Point mutations in a nanobody against a DUF1064 domain-containing protein

The target is a DUF1064 domain-containing protein from a marine sediment metagenome, and the sequence used may be a single domain of it. The modeled site spans several strands and nearby loops, and mixes hydrophobic and charged side chains.

Target sequence: MNGKKKYRNTPTYYNGLRFDSKAEGARAQELDMQKHVGAILFWLPQVTFRLGCAENKYRVDFLVVTKEGVRAEDVKGMETAKFKRDKKLWKAYGPCDLWIVRRQAKGWKMDIVEPSNTGQA

Starting nanobody sequence: EVQLQASGGGLVQPGGSLRLSCAASGITSNFILQSWYRQAPGKQREVVATILWGGVVAYQDSVEGRFTISRDMAKNTVYLQMNSLKPEDTAVYFCNAFYLGDVLSSYWGQGTQVTVSS

In silico complex, binder last:
């Protein structure tokens, strides 16, 4: 495919899933390794949450389930106006922690958005 | 409206047994995971046991071997069989479930008190 050679950006595939970035694909591989060794129970890609009483929806890259509970992960964290608004909604209404995961030269950097209503039934 | 109803708590002596139940109403049996949490006075709520849609279970280290989580799909009910109870198991127990439809939703039941005392 001559057009794909021109771009340098190639879609990344893992387990039959298409990811729009190499970082997302690499994170999925990392989560599978963590599942294989028992560090997490399972994960799902592209999970949508409703944040609050309005029809505010936010799709995270991954849902991760561990023995200690559930977390969401978003592999990017560009500080757009929309993302800043979504972080505020997550703090107010999120049902679990949101990890903003950025690929580094060695490993990953995580910034955690903790909901203010943690433990709300 | 989705509701989770936890029941089965009570007062037991150390070494005793209790079976907690969490019945769901207003929703199908499409929970991707269901968990029991507990909260002792002055402590943070913690996960005790989890059951996944595929039947995989996991336990907090302190209860593994003593507690068993199970699910009756026909009754839309999750159980926690608690054996060899210790005073440190004293807490309010809550059930939680995650439902995956168009969006992921989390639901909590009311607490049921478990007290283990001589």
């Amino acid at each position: 495919m001559n057009g794909k050679k021109k771009y340098r950006n190639t879609p990344t595939y893992y387990n039959g899933l298409r990811f729009d970035s190499k970082a997302e694909g690499a994170r999925a591989q990392e989560l599978d390794m963590q599942k294989h060794v028992g560090a997490i129970l399972f994960w799902l890609p592209q999970v949508t949450f409703r944040l609050g009483c309005a029809e505010n929806k936010y799709r995270v890259d991954f849902l991760v389930v561990t023995k200690e509970g559930v977390r969401a992960e978003d592999v990017k964290g560009m500080e757009t106006a929309k993302f800043k608004r979504d972080k505020k909604l997550w703090k107010a209404y999120g049902p679990c922690d949101l990890w903003i995961v950025r690929r580094q030269a060695k490993g990953w950097k995580m910034d955690i958005v903790e909901p203010s209503n943690t433990g709300q039934a | 409206e989705v509701q989770l109803q936890a029941s089965g708590g009570g007062l037991v002596q150390p070494g005793g047994s209790l079976r907690l139940s969490c019945a769901a109403s207003g929703i199908t049996s499409n929970f991707i995971l269901q968990s029991w949490y507990r909260q002792a006075p002055g402590k943070q709520r913690e996960v005790v046991a989890t059951i996944l849609w595929g039947g995989v279970v996991a336990y907090q280290d302190s209860v593994e071997g003593r507690f068993t989580i199970s699910r009756d799909m026909a009754k839309n009910t999750v159980y926690l069989q608690m054996n060899s109870l210790k005073p440190e198991d004293t807490a309010v127990y809550f059930c939680n479930a995650f439902y995956l439809g168009d969006v992921l939703s989390s639901y909590w039941g009311q607490g049921t008190q478990v007290t283990v005392s001589s």

All structures here are computed, so every effect on binding is a prediction, not a measurement. Numbering is sequential along each chain and follows no antibody scheme. Each trial makes one mutation in the current lead, initially the starting nanobody, and is compared with that lead.

Trial 1 makes L52P in CDR2, where the leucine rests against target F42. Predicted affinity decreases. Proline still contacts F42, but binder L33 in CDR1 loses its contacts with target F42 and V70, suggesting that the constrained backbone disturbs neighboring packing.

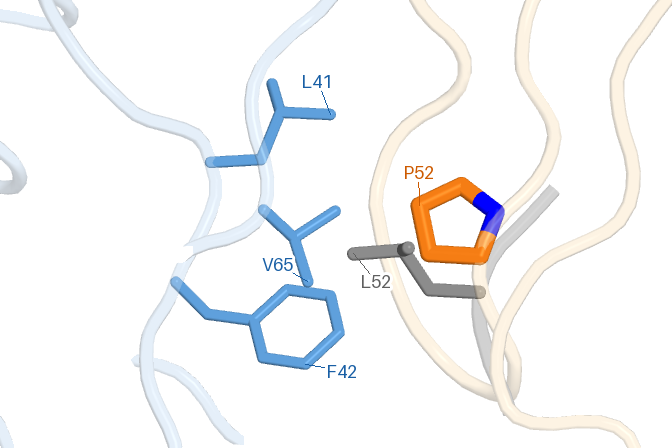
L52P beside target L41, F42 and V65, with the old side chain gray, the new one orange and target residues blue. Each close-up shows one of several predicted models, with close polar atoms joined by dashes; the discussion ignores those that don't recur across predictions.

Trial 2 tests L104N in CDR3. This leucine lies against target V47, F49 and L63, and its backbone forms a hydrogen bond with that of target T48. The predicted effect is strongly negative. No reliable binding pose emerges, plausibly because a polar amide is poorly suited to burial in this hydrophobic patch.

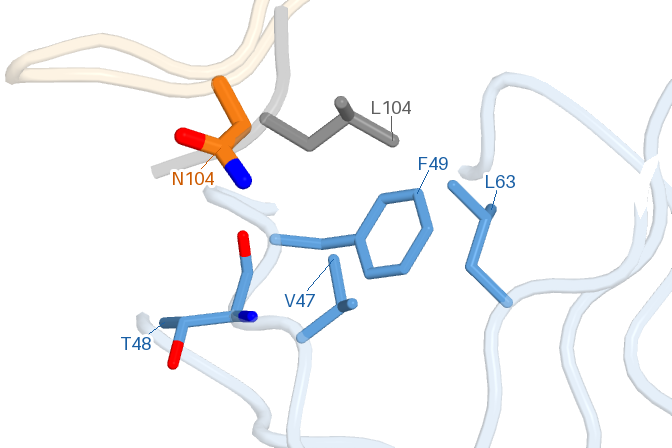
L104N overlaid on the earlier pose, with target V47, T48, F49 and L63.

In trial 3, L104V replaces the same leucine on target V47, F49 and L63. Predicted affinity is higher, and this variant becomes the current lead. Valine keeps the contacts with V47 and F49 and the backbone hydrogen bond to T48, but no longer reaches L63. The contacts alone do not explain the gain, although valine's preference for an extended backbone may support the pairing with the target strand.

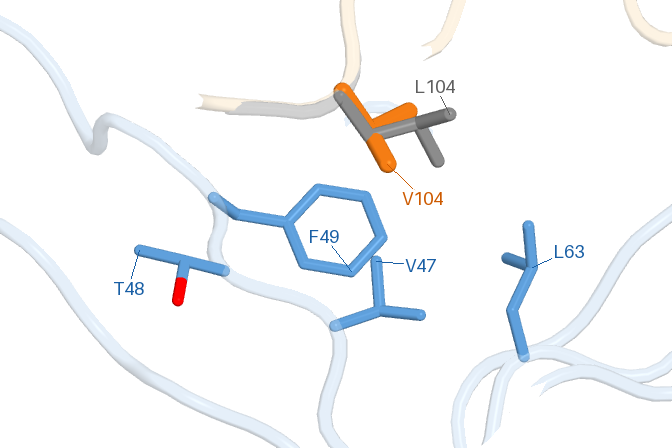
L104V with target V47, T48, F49 and L63.

Trial 4, V104F, exchanges the new valine, which sits on target V47 and F49. Predicted affinity decreases sharply. The complex cannot be modeled with confidence, and the aromatic ring may be too large to fit while the backbones stay paired.

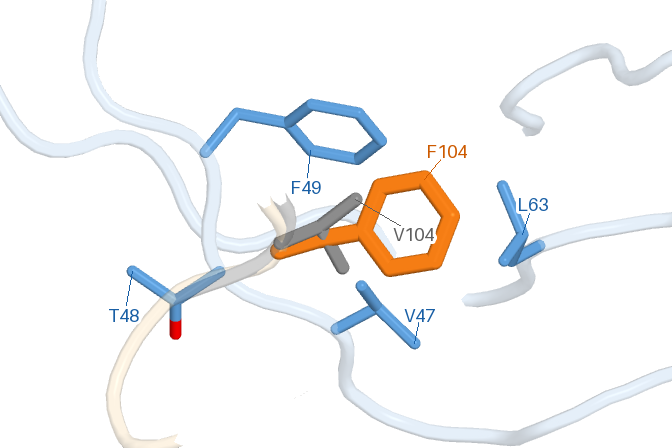
V104F with target V47, T48, F49 and L63.

Trial 5 introduces F98M in CDR3, where the phenylalanine contacts target V70. Predicted affinity is much lower. The variant has no dependable pose. Methionine is also hydrophobic, but its flexible chain probably cannot replace the broad, rigid surface of the ring.

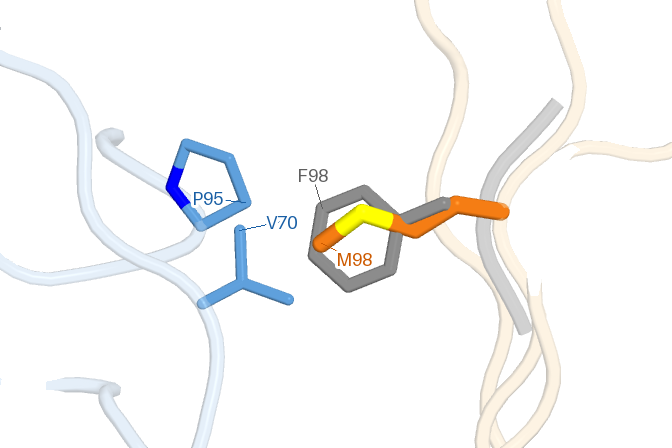
F98M overlaid on the earlier pose, with target V70 and P95.

Trial 6 makes V103K at a CDR3 valine that lies against target T48 and K57. The predicted effect is large and negative. The nanobody adopts a different pose, in which the lysine only grazes target K67. A positive charge placed next to target K57 may disfavor the original arrangement.

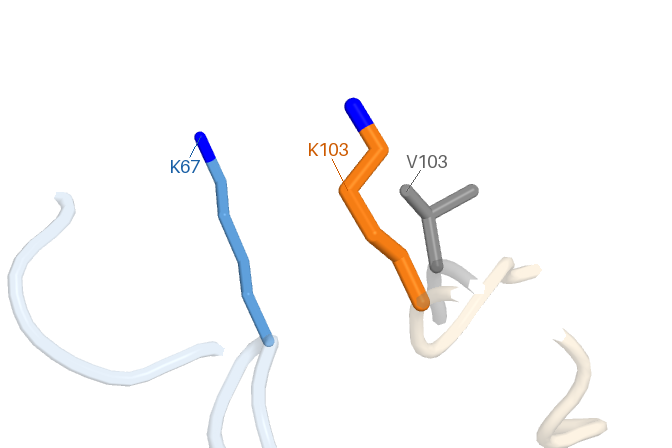
V103K near target K67, with the earlier binder overlaid on the variant's pose.

Trial 7, V104I, adds one carbon to the valine touching target V47 and F49. Predicted affinity is far lower, and the binding mode becomes uncertain. Size alone cannot be the cause, because the equally large leucine is accommodated. A branch next to the backbone may instead point isoleucine's extra carbon where there is no room for it.

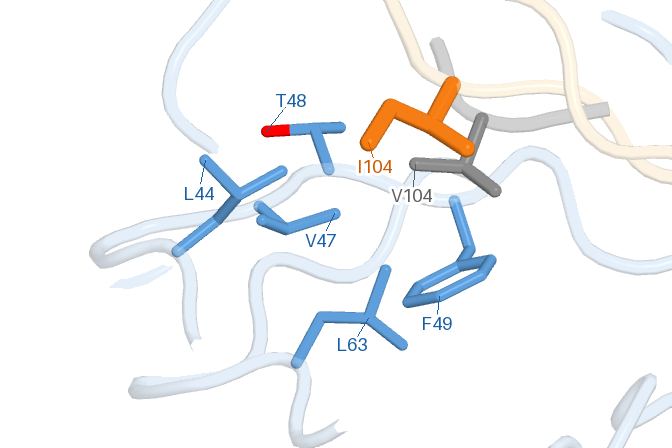
V104I with target L44, V47, T48, F49 and L63.

Trial 8 tests S106W in CDR3, where the serine makes only marginal contact with target P95. Predicted affinity decreases. Tryptophan reaches target F49, P95 and A121, while binder I32 gains contact with target L44 and binder F98 with target P95. Framework V47 of the binder loses its contact with target K67. The added packing brings no net benefit, perhaps because the interface must shift to admit the bulky ring.

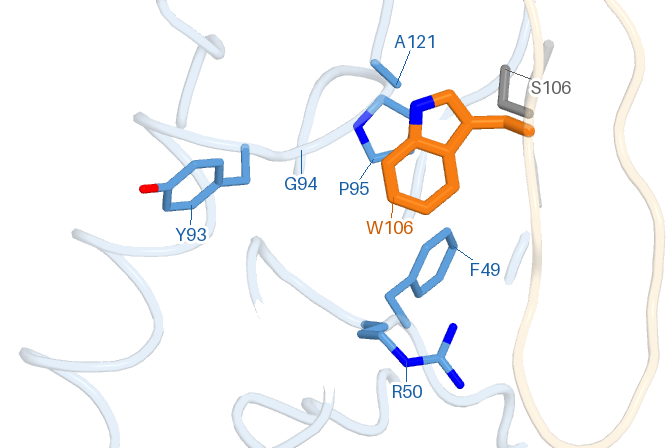
S106W among target residues including F49, P95 and A121.

In trial 9, V103P replaces the valine beside target T48 and K57. Predicted affinity decreases greatly, and no pose is well supported. Proline restricts the backbone and removes its amide hydrogen, which could upset the adjacent pairing of binder V104 with target T48.

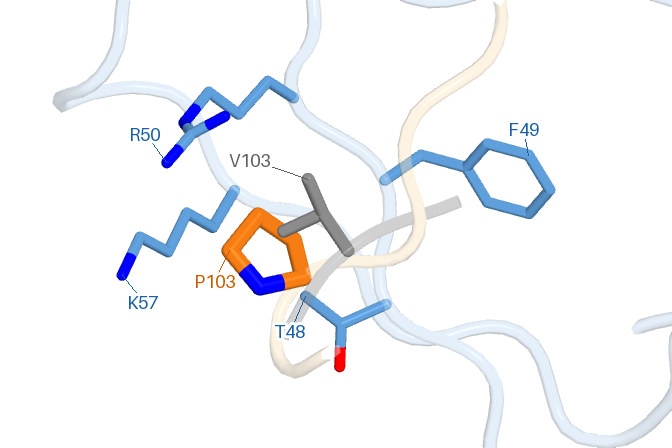
V103P with target T48, F49, R50 and K57.

Trial 10 makes W53Y at a CDR2 tryptophan with no consistent target contact. Predicted affinity is about the same, so the current lead is kept. Tyrosine settles against target F42 and binder F98 gains contact with target P95, but these additions appear to contribute little.

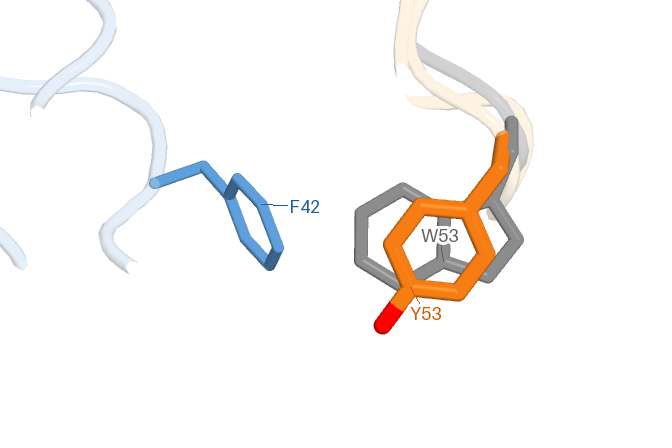
W53Y beside target F42.

Trial 11, F98L, replaces the ring that rests on target V70. The predicted effect is strongly negative. As with methionine, the nanobody cannot be placed reliably. The two results suggest that this position depends on aromatic shape as well as hydrophobicity, whether to cover the target or to support CDR3.

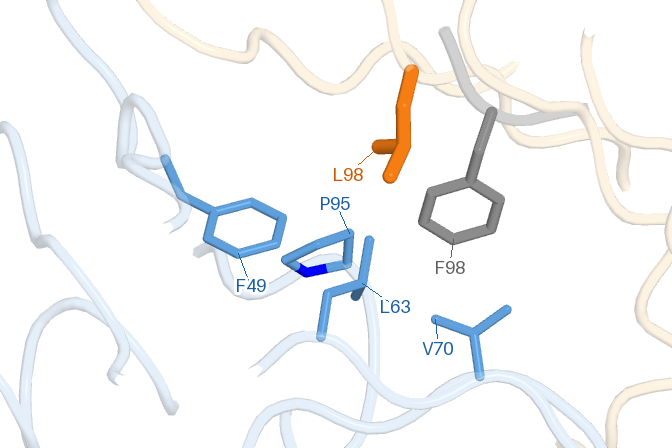
F98L with target F49, L63, V70 and P95.

Trial 12 introduces A58S in CDR2, where the alanine touches target L41. The predicted effect is roughly neutral, and the mutation is not carried forward. Serine maintains the L41 contact, probably because it is nearly as small, although binder V47 no longer contacts target K67.

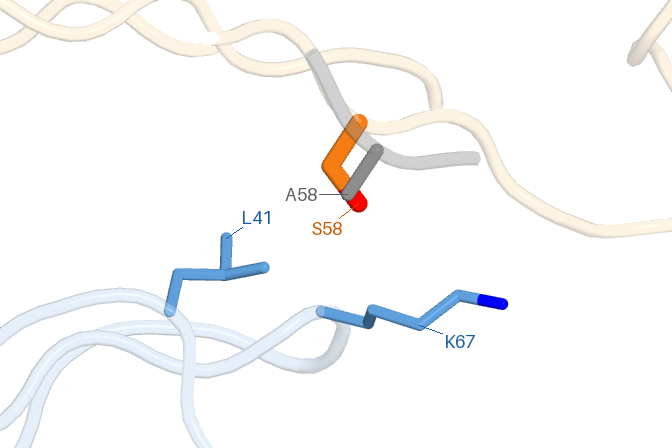
A58S with target L41 and K67.

Trial 13 tests T50R at a CDR2 threonine that just brushes target L41. Predicted affinity is much lower. Arginine lies against target G69, and the contact between binder V47 and target K67 disappears. That loss is tolerated with A58S, so a likelier cause is the crowding of a long, positively charged side chain into the interface near K67.

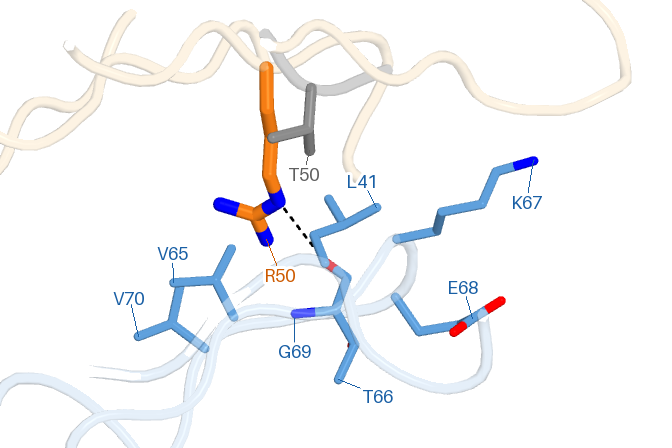
T50R with target L41 and the segment from V65 to V70.

In trial 14, A58V enlarges the alanine next to target L41. The predicted effect is negative. Valine touches both L41 and target K67, so lost contacts do not account for the result. Taken with the serine variant, it suggests that a small, unbranched side chain fits best here.

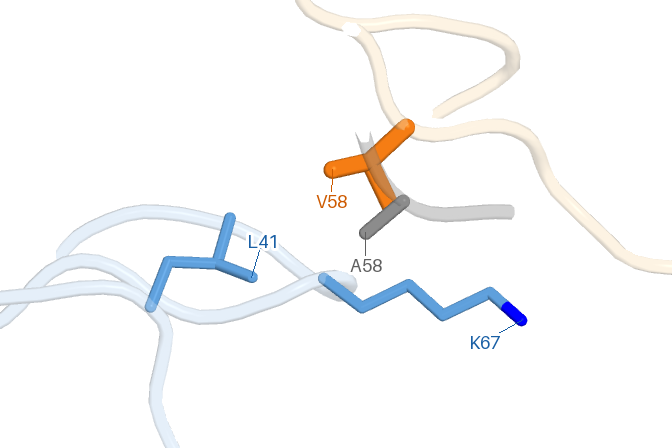
A58V with target L41 and K67.

Trial 15 makes S105E at a CDR3 serine that has no stable partner on the target. Predicted affinity increases, and the mutation joins L104V in the current lead. Glutamate forms a salt bridge with target R50. The gain probably comes from its length and negative charge, which let a previously unengaged position reach a basic residue beside the hydrophobic patch.

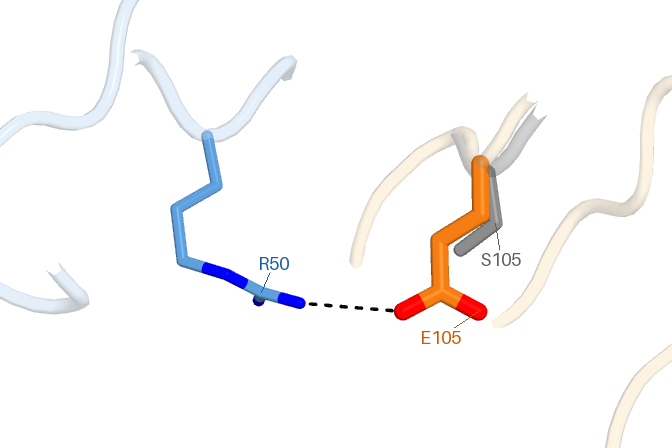
S105E beside target R50.

Trial 16, L52I, changes the branching of the CDR2 leucine on target F42. Predicted affinity is essentially unchanged, and leucine is retained. Isoleucine contacts target L41, F42 and V65, and binder I32 reaches target L44, while binder V47 parts from target K67. These changes may offset one another, or each may matter little.

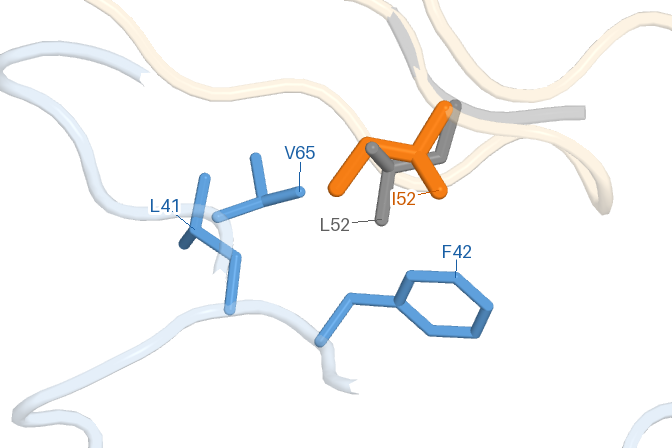
L52I with target L41, F42 and V65, the earlier binder overlaid on the variant's pose.

Trial 17 tests W53F in CDR2, where the tryptophan of the current lead only skims target F42. There is no appreciable change in predicted affinity, and the mutation is not kept. Phenylalanine makes no persistent target contact, consistent with a peripheral position where the choice of aromatic ring is unimportant.

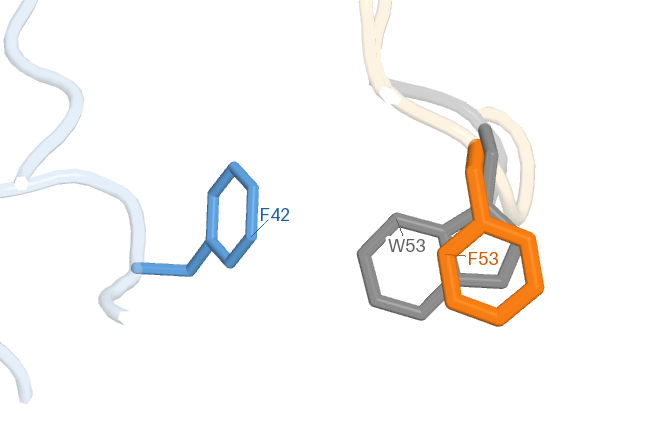
W53F beside target F42.

The best design overall is that of trial 15, which carries L104V and S105E. Its predicted affinity is higher than that of the starting nanobody, and its interface is modeled with confidence.

Final nanobody sequence: EVQLQASGGGLVQPGGSLRLSCAASGITSNFILQSWYRQAPGKQREVVATILWGGVVAYQDSVEGRFTISRDMAKNTVYLQMNSLKPEDTAVYFCNAFYLGDVVESYWGQGTQVTVSS

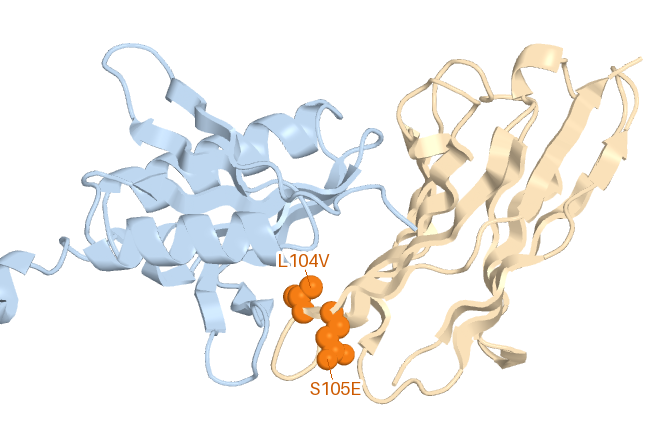
The final complex, with the target pale blue, the nanobody pale orange and the side chains changed by L104V and S105E as orange spheres.

The predictions favor a binder whose CDR3 fits closely along target residues V47 to R50. Binder position 104 does best with valine, which covers target V47 and F49 while its backbone pairs with T48; leucine is workable but less favorable. On either side, the preferred residues are valine at 103, against target T48 and K57, and glutamate at 105, paired with target R50. Position 98 favors the phenylalanine ring over target V70. In CDR2, the models prefer leucine or isoleucine at 52 against target F42, and a small residue at 58 against target L41, while position 53 accepts any of the three aromatics examined. Binder L33 on target V65 and V70, the salt bridge from binder D61 to target K67, and framework R45, V47 and W108 also form part of the modeled interface, although no trial tests them.

The predictions disfavor proline at binder positions 52 and 103, positively charged residues at 50 and 103, nonaromatic replacements at 98, and asparagine, phenylalanine or even isoleucine at 104. They also disfavor valine at 58 and tryptophan at 106, where larger side chains touch more of the target yet give lower predicted affinity.